# Shaping a nanobody interface on an MmcQ/YjbR family protein

The target is an MmcQ/YjbR family DNA-binding protein from the Terrabacteria group.

Target sequence: MSPSDRPSSPAVWARLRAICEALPGTTHKISHGELAWSVGEGRKARQFATTWDHHHDDRNGVLFAAPPGAQEQLVAGTPDHYFRPPYYGVRGWVGMYLDVADVDWDVVELHLGDAHQHTRG

Starting nanobody, numbered sequentially along the chain: EVQLVESGGGLVQPGGSLRLSCAASGGIDSDDVMGWFRQAPGKEREFVAAILWSGGYTAYADSVKGRFTISADNSKNTAYLQMNSLKPEDTAVYYCAKMDSDGHEDWGQGTLVTVSS

A model of the two together, with the target as the first chain:
């Protein structure tokens, strides 16, 4: 497989942005080349999602905050779609692949809404 | 902003052990993540290990699982990386990092670990 086989999808990132930025009180920034979304501003901001764009592999996805136990259940149950991110994963965050043909965008929206609500408190 | 100072690097034989320390100069919140990364010459910096400051949750790169252990001592504001069964492939500059809840990262200066006979 060559680098030209890796998905590149501006539409995927635009769709993620539309979902996240519709959530109340959301701000965004670029962090290490990844788009990151937070609840709140300044020193009180708390991150709830960020992109995963060819960071340590040739995969594309989104990382999101999740309640205790969700990471283990999602990754064990559906490993073709979910993964434990190496760094964010210690906070219980979940990675979801978005470079597969059968992405369920209603599920993505549910995850991002839940991450937002969980982070907001 | 927190200053991070690594120590404990050095020259060690294959199969040997080293313990790295990362002392933080400021407060660390319970939901902050402390991590170790490494960069070998000519390679990209790679994740090694992380620990949630409140304790209990850790993560490791596959290449170090079973050999390296991350820990934290809240009373000393210090994270540790115990490195056992060291291999020449572990030779790198090791960096400590702290990530807050907004994803802001503080980085140490690095400490060199050389594994060679």

Every structure and every outcome below is a model's computed view of the interface, not a laboratory measurement.

## CDR2 and the floor of CDR1

The first design makes one substitution in the starting nanobody, L52I in CDR2, and it is predicted to bind more weakly. In the parent sequence, meaning the best design so far, L52 only grazes the target's V90. The model finds no placement for the I52 variant that it trusts, so there are no new contacts to compare. Both side chains are greasy and similar in size, and the contacts leave the drop unexplained. The parent keeps L52.

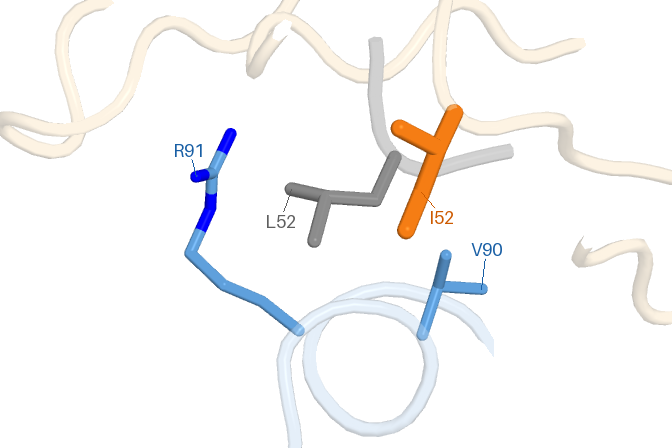
L52I near target residues V90 and R91, with the old side chain gray, the new one orange and the target's residues blue. Only one of the repeated predictions is pictured each time, with dashes for its possible hydrogen bonds; the text follows the consensus of the predictions, so the two can differ.

Next comes A50Y, also in CDR2, and predicted affinity falls. The parent's A50 is a small residue resting against Y87 and V90 of the target. With Y50 the model again gives no reliable pose. A likely reason is size: tyrosine is far bulkier than alanine, and this spot already sits close to the target. A50 stays.

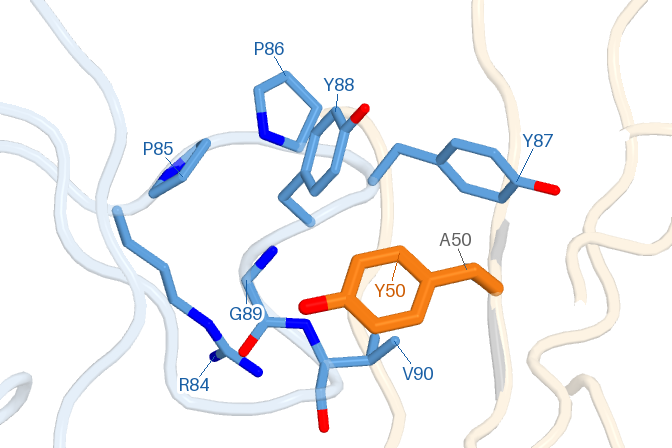
A50Y, laid onto the earlier design's pose, near target residues Y87 and V90.

The third design returns to position 52 with L52V. Predicted binding is reduced. Valine is hydrophobic like leucine but smaller, and the original contact with the target's V90 was slight to begin with. No dependable pose emerges for V52, so the contacts can't say why it does worse. L52 remains in the parent sequence.

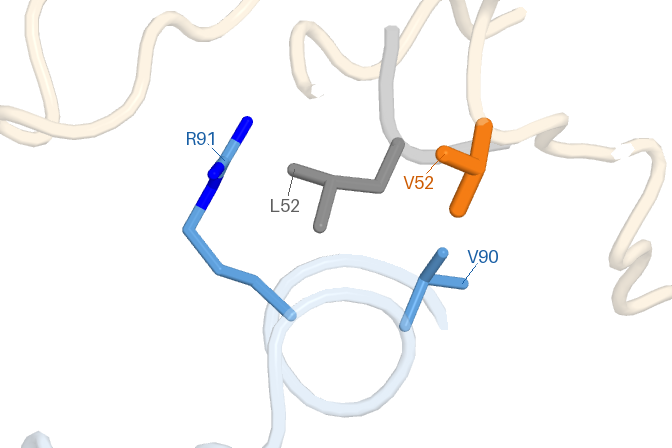
L52V near target residues V90 and R91.

Three substitutions then arrive together: G35H in CDR1, I51M in CDR2 and E105H in CDR3. The design is predicted to bind more weakly. In the parent, G35 and I51 make only marginal contact with the target, at Y87 and V90 respectively, while E105 hydrogen-bonds to the target's H32 and rests against it. Swapping E105 for histidine removes a negative charge there, which may matter, but the pose is uncertain and the three changes can't be separated. None is kept.

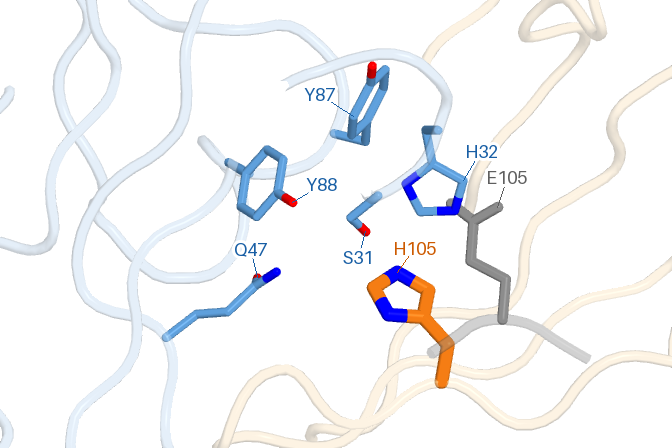
E105H, one of the three substitutions, near target residues H32 and Y88.

G35N tests the CDR1 glycine alone, and predicted affinity decreases. G35 lies just beneath the target's Y87, touching it lightly. The model has no confident view of N35 at the interface. Since glycine has no side chain, any replacement adds bulk, and that is a plausible cause here. G35 is retained.

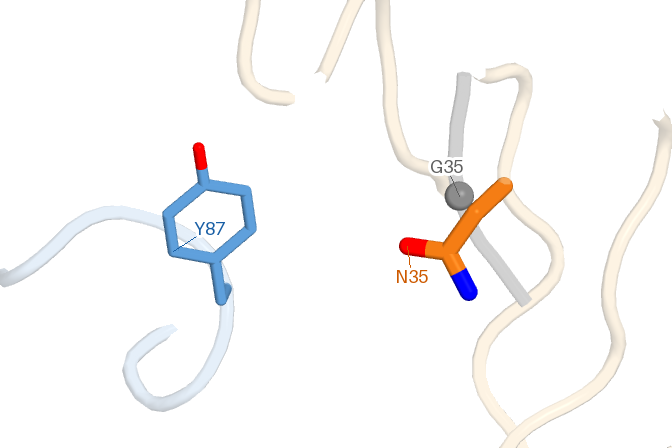
G35N near target residue Y87.

## The tip of CDR3

The following design carries S101Y, in CDR3, and is predicted to bind much more tightly. S101 pairs with the target's Q47 through backbone atoms on both sides. Y101 keeps that pairing and adds side-chain contact with the target's R46 and R91. Neighboring D102 also gains a side-chain hydrogen bond to the backbone of Q47. The larger aromatic side chain probably helps by covering surface that serine can't reach. Y101 joins the parent sequence.

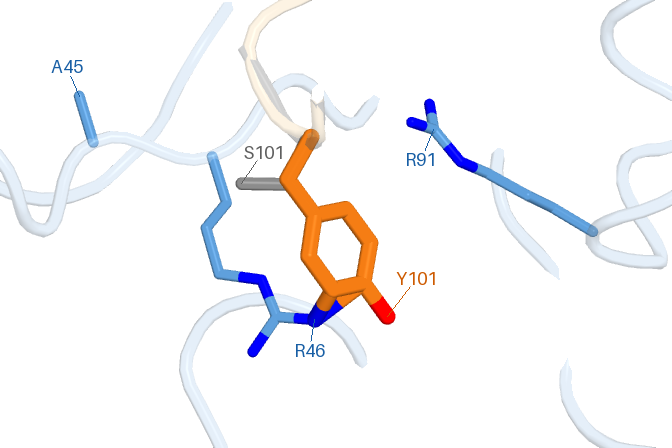
S101Y near target residues A45, R46 and R91.

## The hydrophobic patch around V90

Position 52 comes up again with L52N, and predicted binding is essentially unchanged. Leucine's light touch on the target's V90 and R91 gives way to a side-chain hydrogen bond from N52 to the backbone of V90. One reading is that the new polar contact roughly offsets the lost greasy surface. With no clear gain, the parent keeps L52.

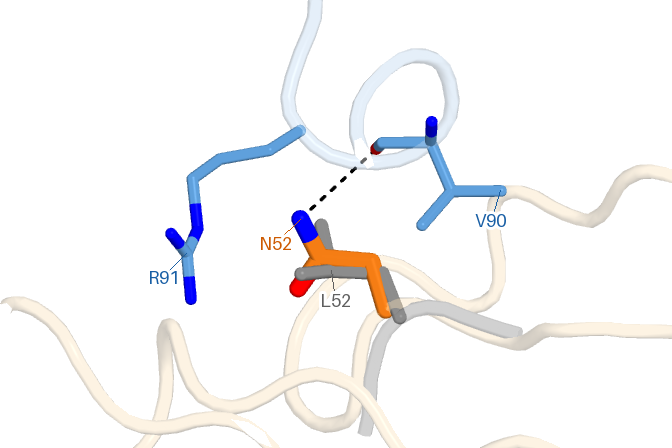
L52N near target residues V90 and R91.

V33I, in CDR1, is next, and predicted binding is improved. V33 sits against Y87, V90 and R91 of the target, and I33 touches the same three residues. No contact is gained or lost by name, so the explanation has to be modest: isoleucine is slightly larger than valine and equally hydrophobic, and may fill this patch better. I33 is carried forward.

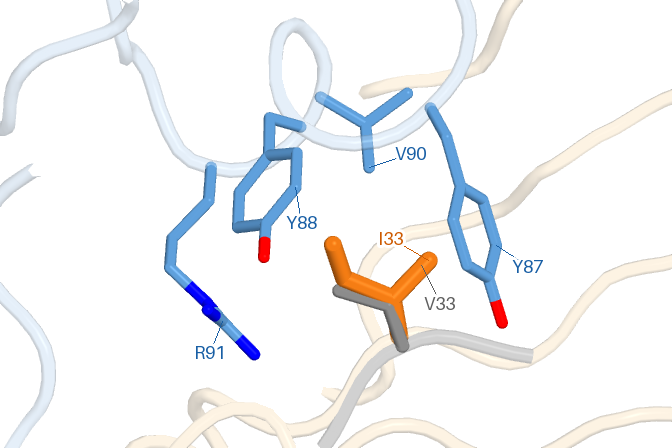
V33I near target residues Y87, V90 and R91.

## Polar contacts in CDR2 and CDR3

Another three-part design combines Y57S in CDR2 with D102N and H104N in CDR3. It is predicted to bind more tightly. Y57 rests against the target's V90; S57 still does, and its side chain also hydrogen-bonds to R84 and to the backbone of V90. D102 has a salt bridge with the target's K29, which N102 gives up, though it keeps its hydrogen bonds to K29, S38 and the backbone of Q47. H104 has no steady partner, whereas N104 hydrogen-bonds to K29. The added polar contacts may outweigh the lost salt bridge, but the credit belongs to the set. All three enter the parent sequence.

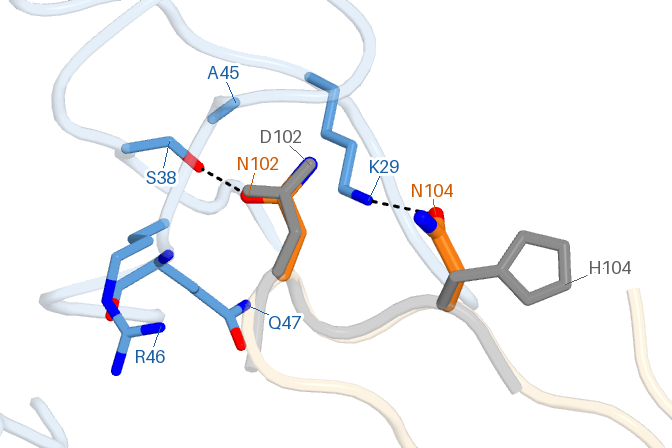
D102N and H104N near target residues K29, S38 and Q47.

G35K puts a long, charged side chain at the CDR1 glycine, and predicted affinity falls. K35 does make fuller contact with the target's Y87, and E105 now rests against H32. In exchange, A50 loses its contact with V90 and M99 loses its contact with Y87. As with asparagine, added bulk where there was none is a reasonable suspect. G35 stays.

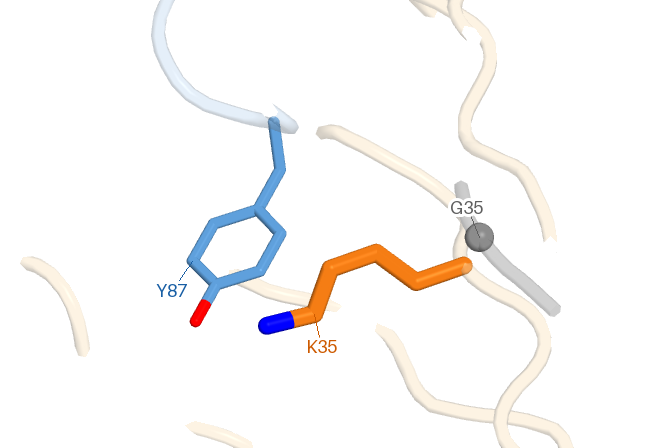
G35K near target residue Y87.

Y101S restores the original serine at position 101, now in the improved background, and predicted binding is about the same. Here Y101 hydrogen-bonds to the backbone of the target's R43 and rests against A45 and R46. S101 loses all of that and keeps only the backbone pairing with Q47. So the tyrosine that came with a large gain earlier seems to matter less now; perhaps the newer polar contacts compensate. The parent sequence keeps Y101.

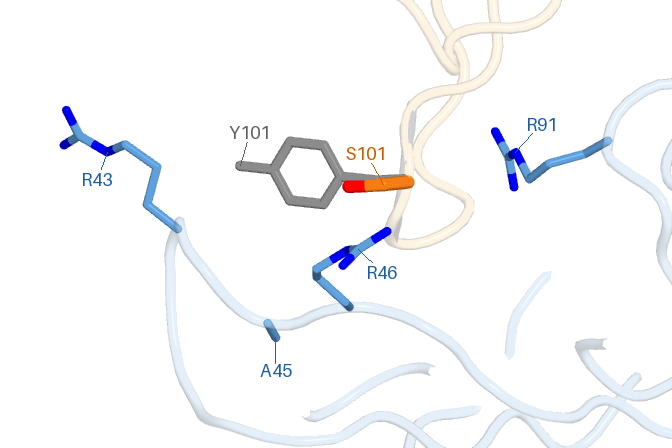
Y101S near target residues R43, A45 and R46.

The next design joins S57Y in CDR2 to N102P and G103L in CDR3. It is predicted to bind much more weakly. S57 and N102 both make side-chain hydrogen bonds to the target, S57 with R84 and N102 with S38, while G103 lies lightly against K29, S31, Q47 and Y88. Proline and leucine can't form side-chain hydrogen bonds, which may contribute. With no trustworthy pose and three changes at once, the blame can't be divided. None is kept.

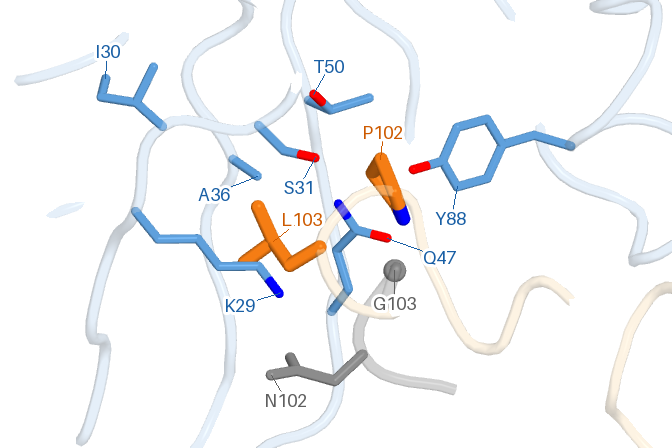
N102P and G103L, laid onto the earlier design's pose, near target residues K29, Q47 and Y88.

## The CDR3 core beside Y87 and R91

D100E lengthens an acidic side chain in CDR3 while keeping its charge, and predicted binding is reduced. The backbone hydrogen bond from position 100 to the target's R91 survives. The differences appear nearby: N102 swaps its hydrogen bonds to S38 and the backbone of Q47 for one to the backbone of R43, and A50 loses V90. The extra length may disturb the loop, since charge is unchanged. D100 remains.

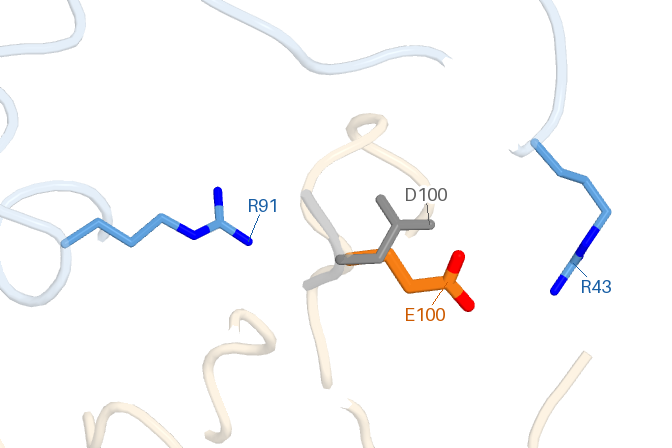
D100E near target residues R43 and R91.

I33D, L52Y and D100Y are tried together, spanning all three CDRs, and predicted affinity drops sharply. In the parent, I33 and L52 rest against the target's V90 and R91, and I33 also meets Y87. D100 contacts R91 through its backbone. A charged aspartate is a poor replacement for isoleucine beside V90 and Y87, which could account for some of the loss. The model offers no firm pose, and the shares can't be assigned. The parent is unchanged.

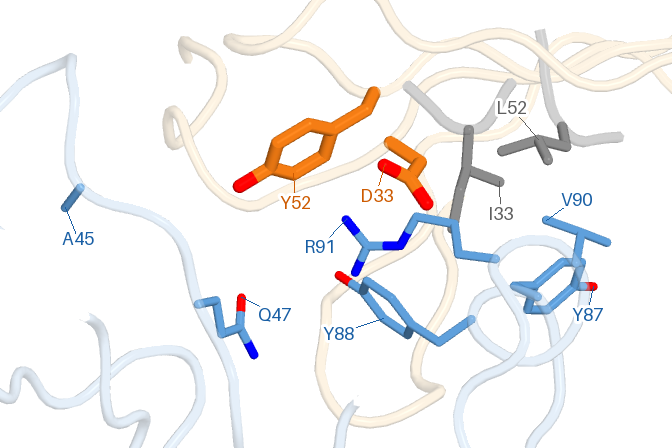
I33D and L52Y near target residues Y87, V90 and R91.

M99Y changes the CDR3 methionine, and the design is predicted to bind far more weakly. Yet Y99 keeps every contact M99 had: Y87 and Y88 at its side chain, R91 through its backbone. E105 even gains contact with H32. Against that, A50 loses V90 and N102 loses its bond to the backbone of Q47. Tyrosine's rigid ring may suit this spot less than flexible methionine, but the contacts don't explain so large a drop. M99 stays.

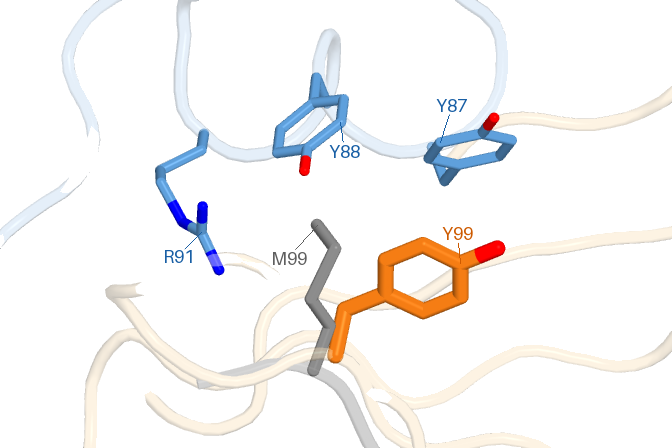
M99Y near target residues Y87, Y88 and R91.

## CDR3 against K29 and its neighbors

N102H alters one of the polar CDR3 residues, and predicted binding is greatly reduced. N102 hydrogen-bonds to K29, S38 and the backbone of Q47 on the target. H102 shifts to the backbone of R43, K44 and A45, and rests against K44 and A45. It still makes polar contacts, but different ones; its larger ring probably can't take asparagine's place. N102 is retained.

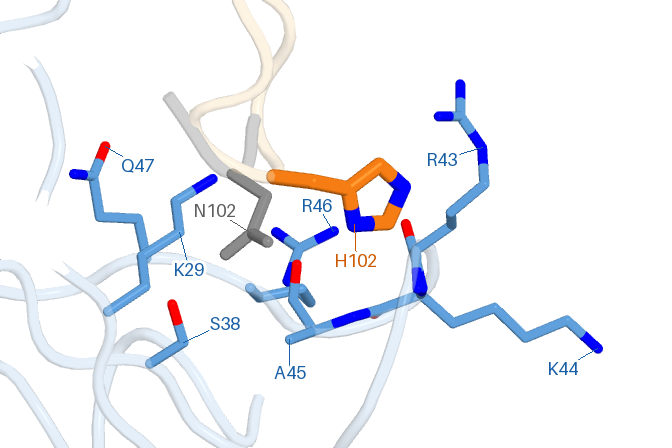
N102H near target residues K29, S38, K44 and Q47.

G35V, T58M and G103Y form another triple, drawn from CDR1, CDR2 and CDR3. The design is predicted to bind more weakly. Y103 gains broad contact with Q47, Y87, Y88 and W93 of the target, plus a hydrogen bond to R91. But M58 loses the backbone hydrogen bond to R84, I33 loses Y87, and both A50 and L52 lose V90. New aromatic surface apparently doesn't repay those losses, though no single change can be blamed. All three are dropped.

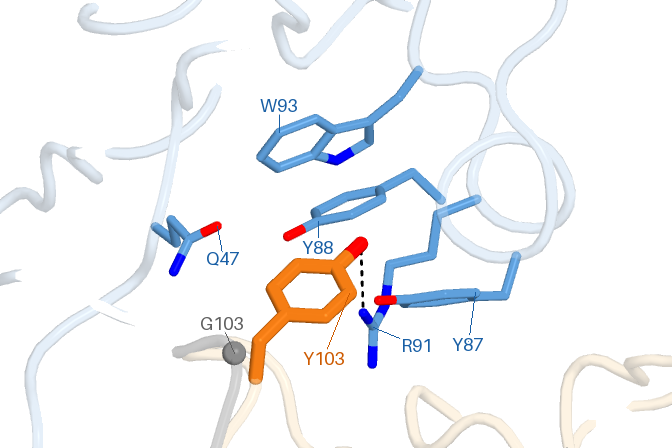
G103Y near target residues Y87, Y88, R91 and W93.

N104S shortens a polar CDR3 side chain, and predicted affinity decreases. N104 hydrogen-bonds to the target's K29, while S104 merely brushes it. N102 also loses its bonds to S38 and the backbone of Q47. Serine is polar too, but it is probably too short to replace asparagine here. N104 stays.

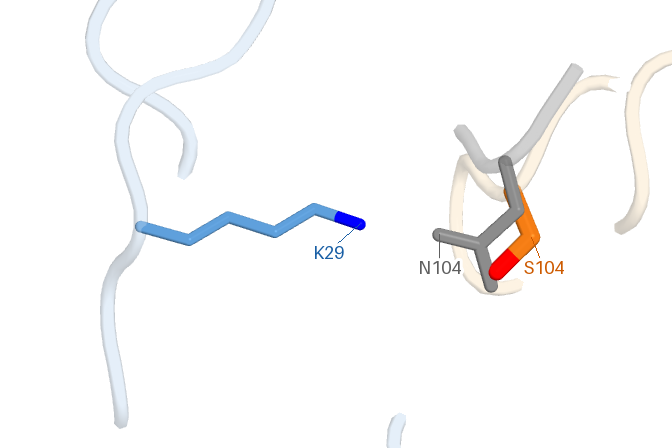
N104S near target residue K29.

The overall best design therefore carries V33I, Y57S, S101Y, D102N and H104N, and is predicted to bind much more tightly than the starting nanobody, with moderate confidence in its modelled interface.

Best design: EVQLVESGGGLVQPGGSLRLSCAASGGIDSDDIMGWFRQAPGKEREFVAAILWSGGSTAYADSVKGRFTISADNSKNTAYLQMNSLKPEDTAVYYCAKMDYNGNEDWGQGTLVTVSS

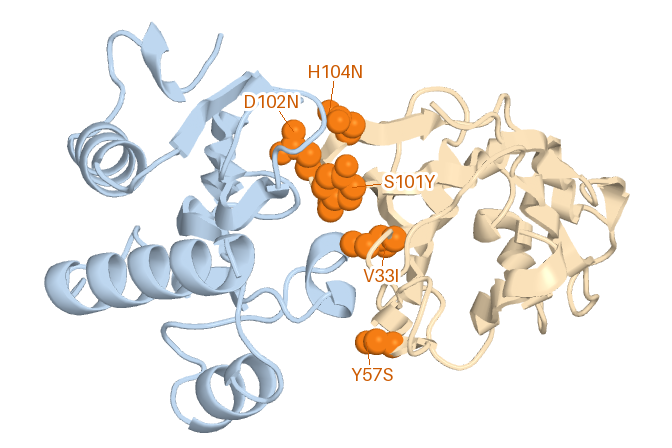
The whole final complex, with the target pale blue, the nanobody pale orange and the side chains that differ from the start shown as orange spheres.

## What this target wants from a binder

The predictions favor a hydrophobic center facing the target's Y87 and V90, with polar contacts around it. Position 33 wants a greasy side chain, and isoleucine does better than valine. Position 50 favors small alanine, and position 35 favors glycine: all four replacements there coincide with weaker predicted binding, two of them tested alone. Leucine suits position 52, although asparagine does about as well. Methionine at 99 is strongly preferred to tyrosine, despite similar contacts.

In CDR3, asparagine at 104 is favored for reaching K29, and asparagine at 102 is far better than histidine. Whether it beats the original aspartate remains open, because that change came with two others; the same doubt covers serine at 57. Aspartate at 100 is preferred to glutamate. Tyrosine at 101 brings a large predicted gain in the early background but almost none later, so its value depends on its surroundings.

What the predictions advise against is bulk at positions 35 and 50, and changes in CDR3 that disturb N102's polar contacts. A new contact is no guarantee of a gain if established ones are lost elsewhere.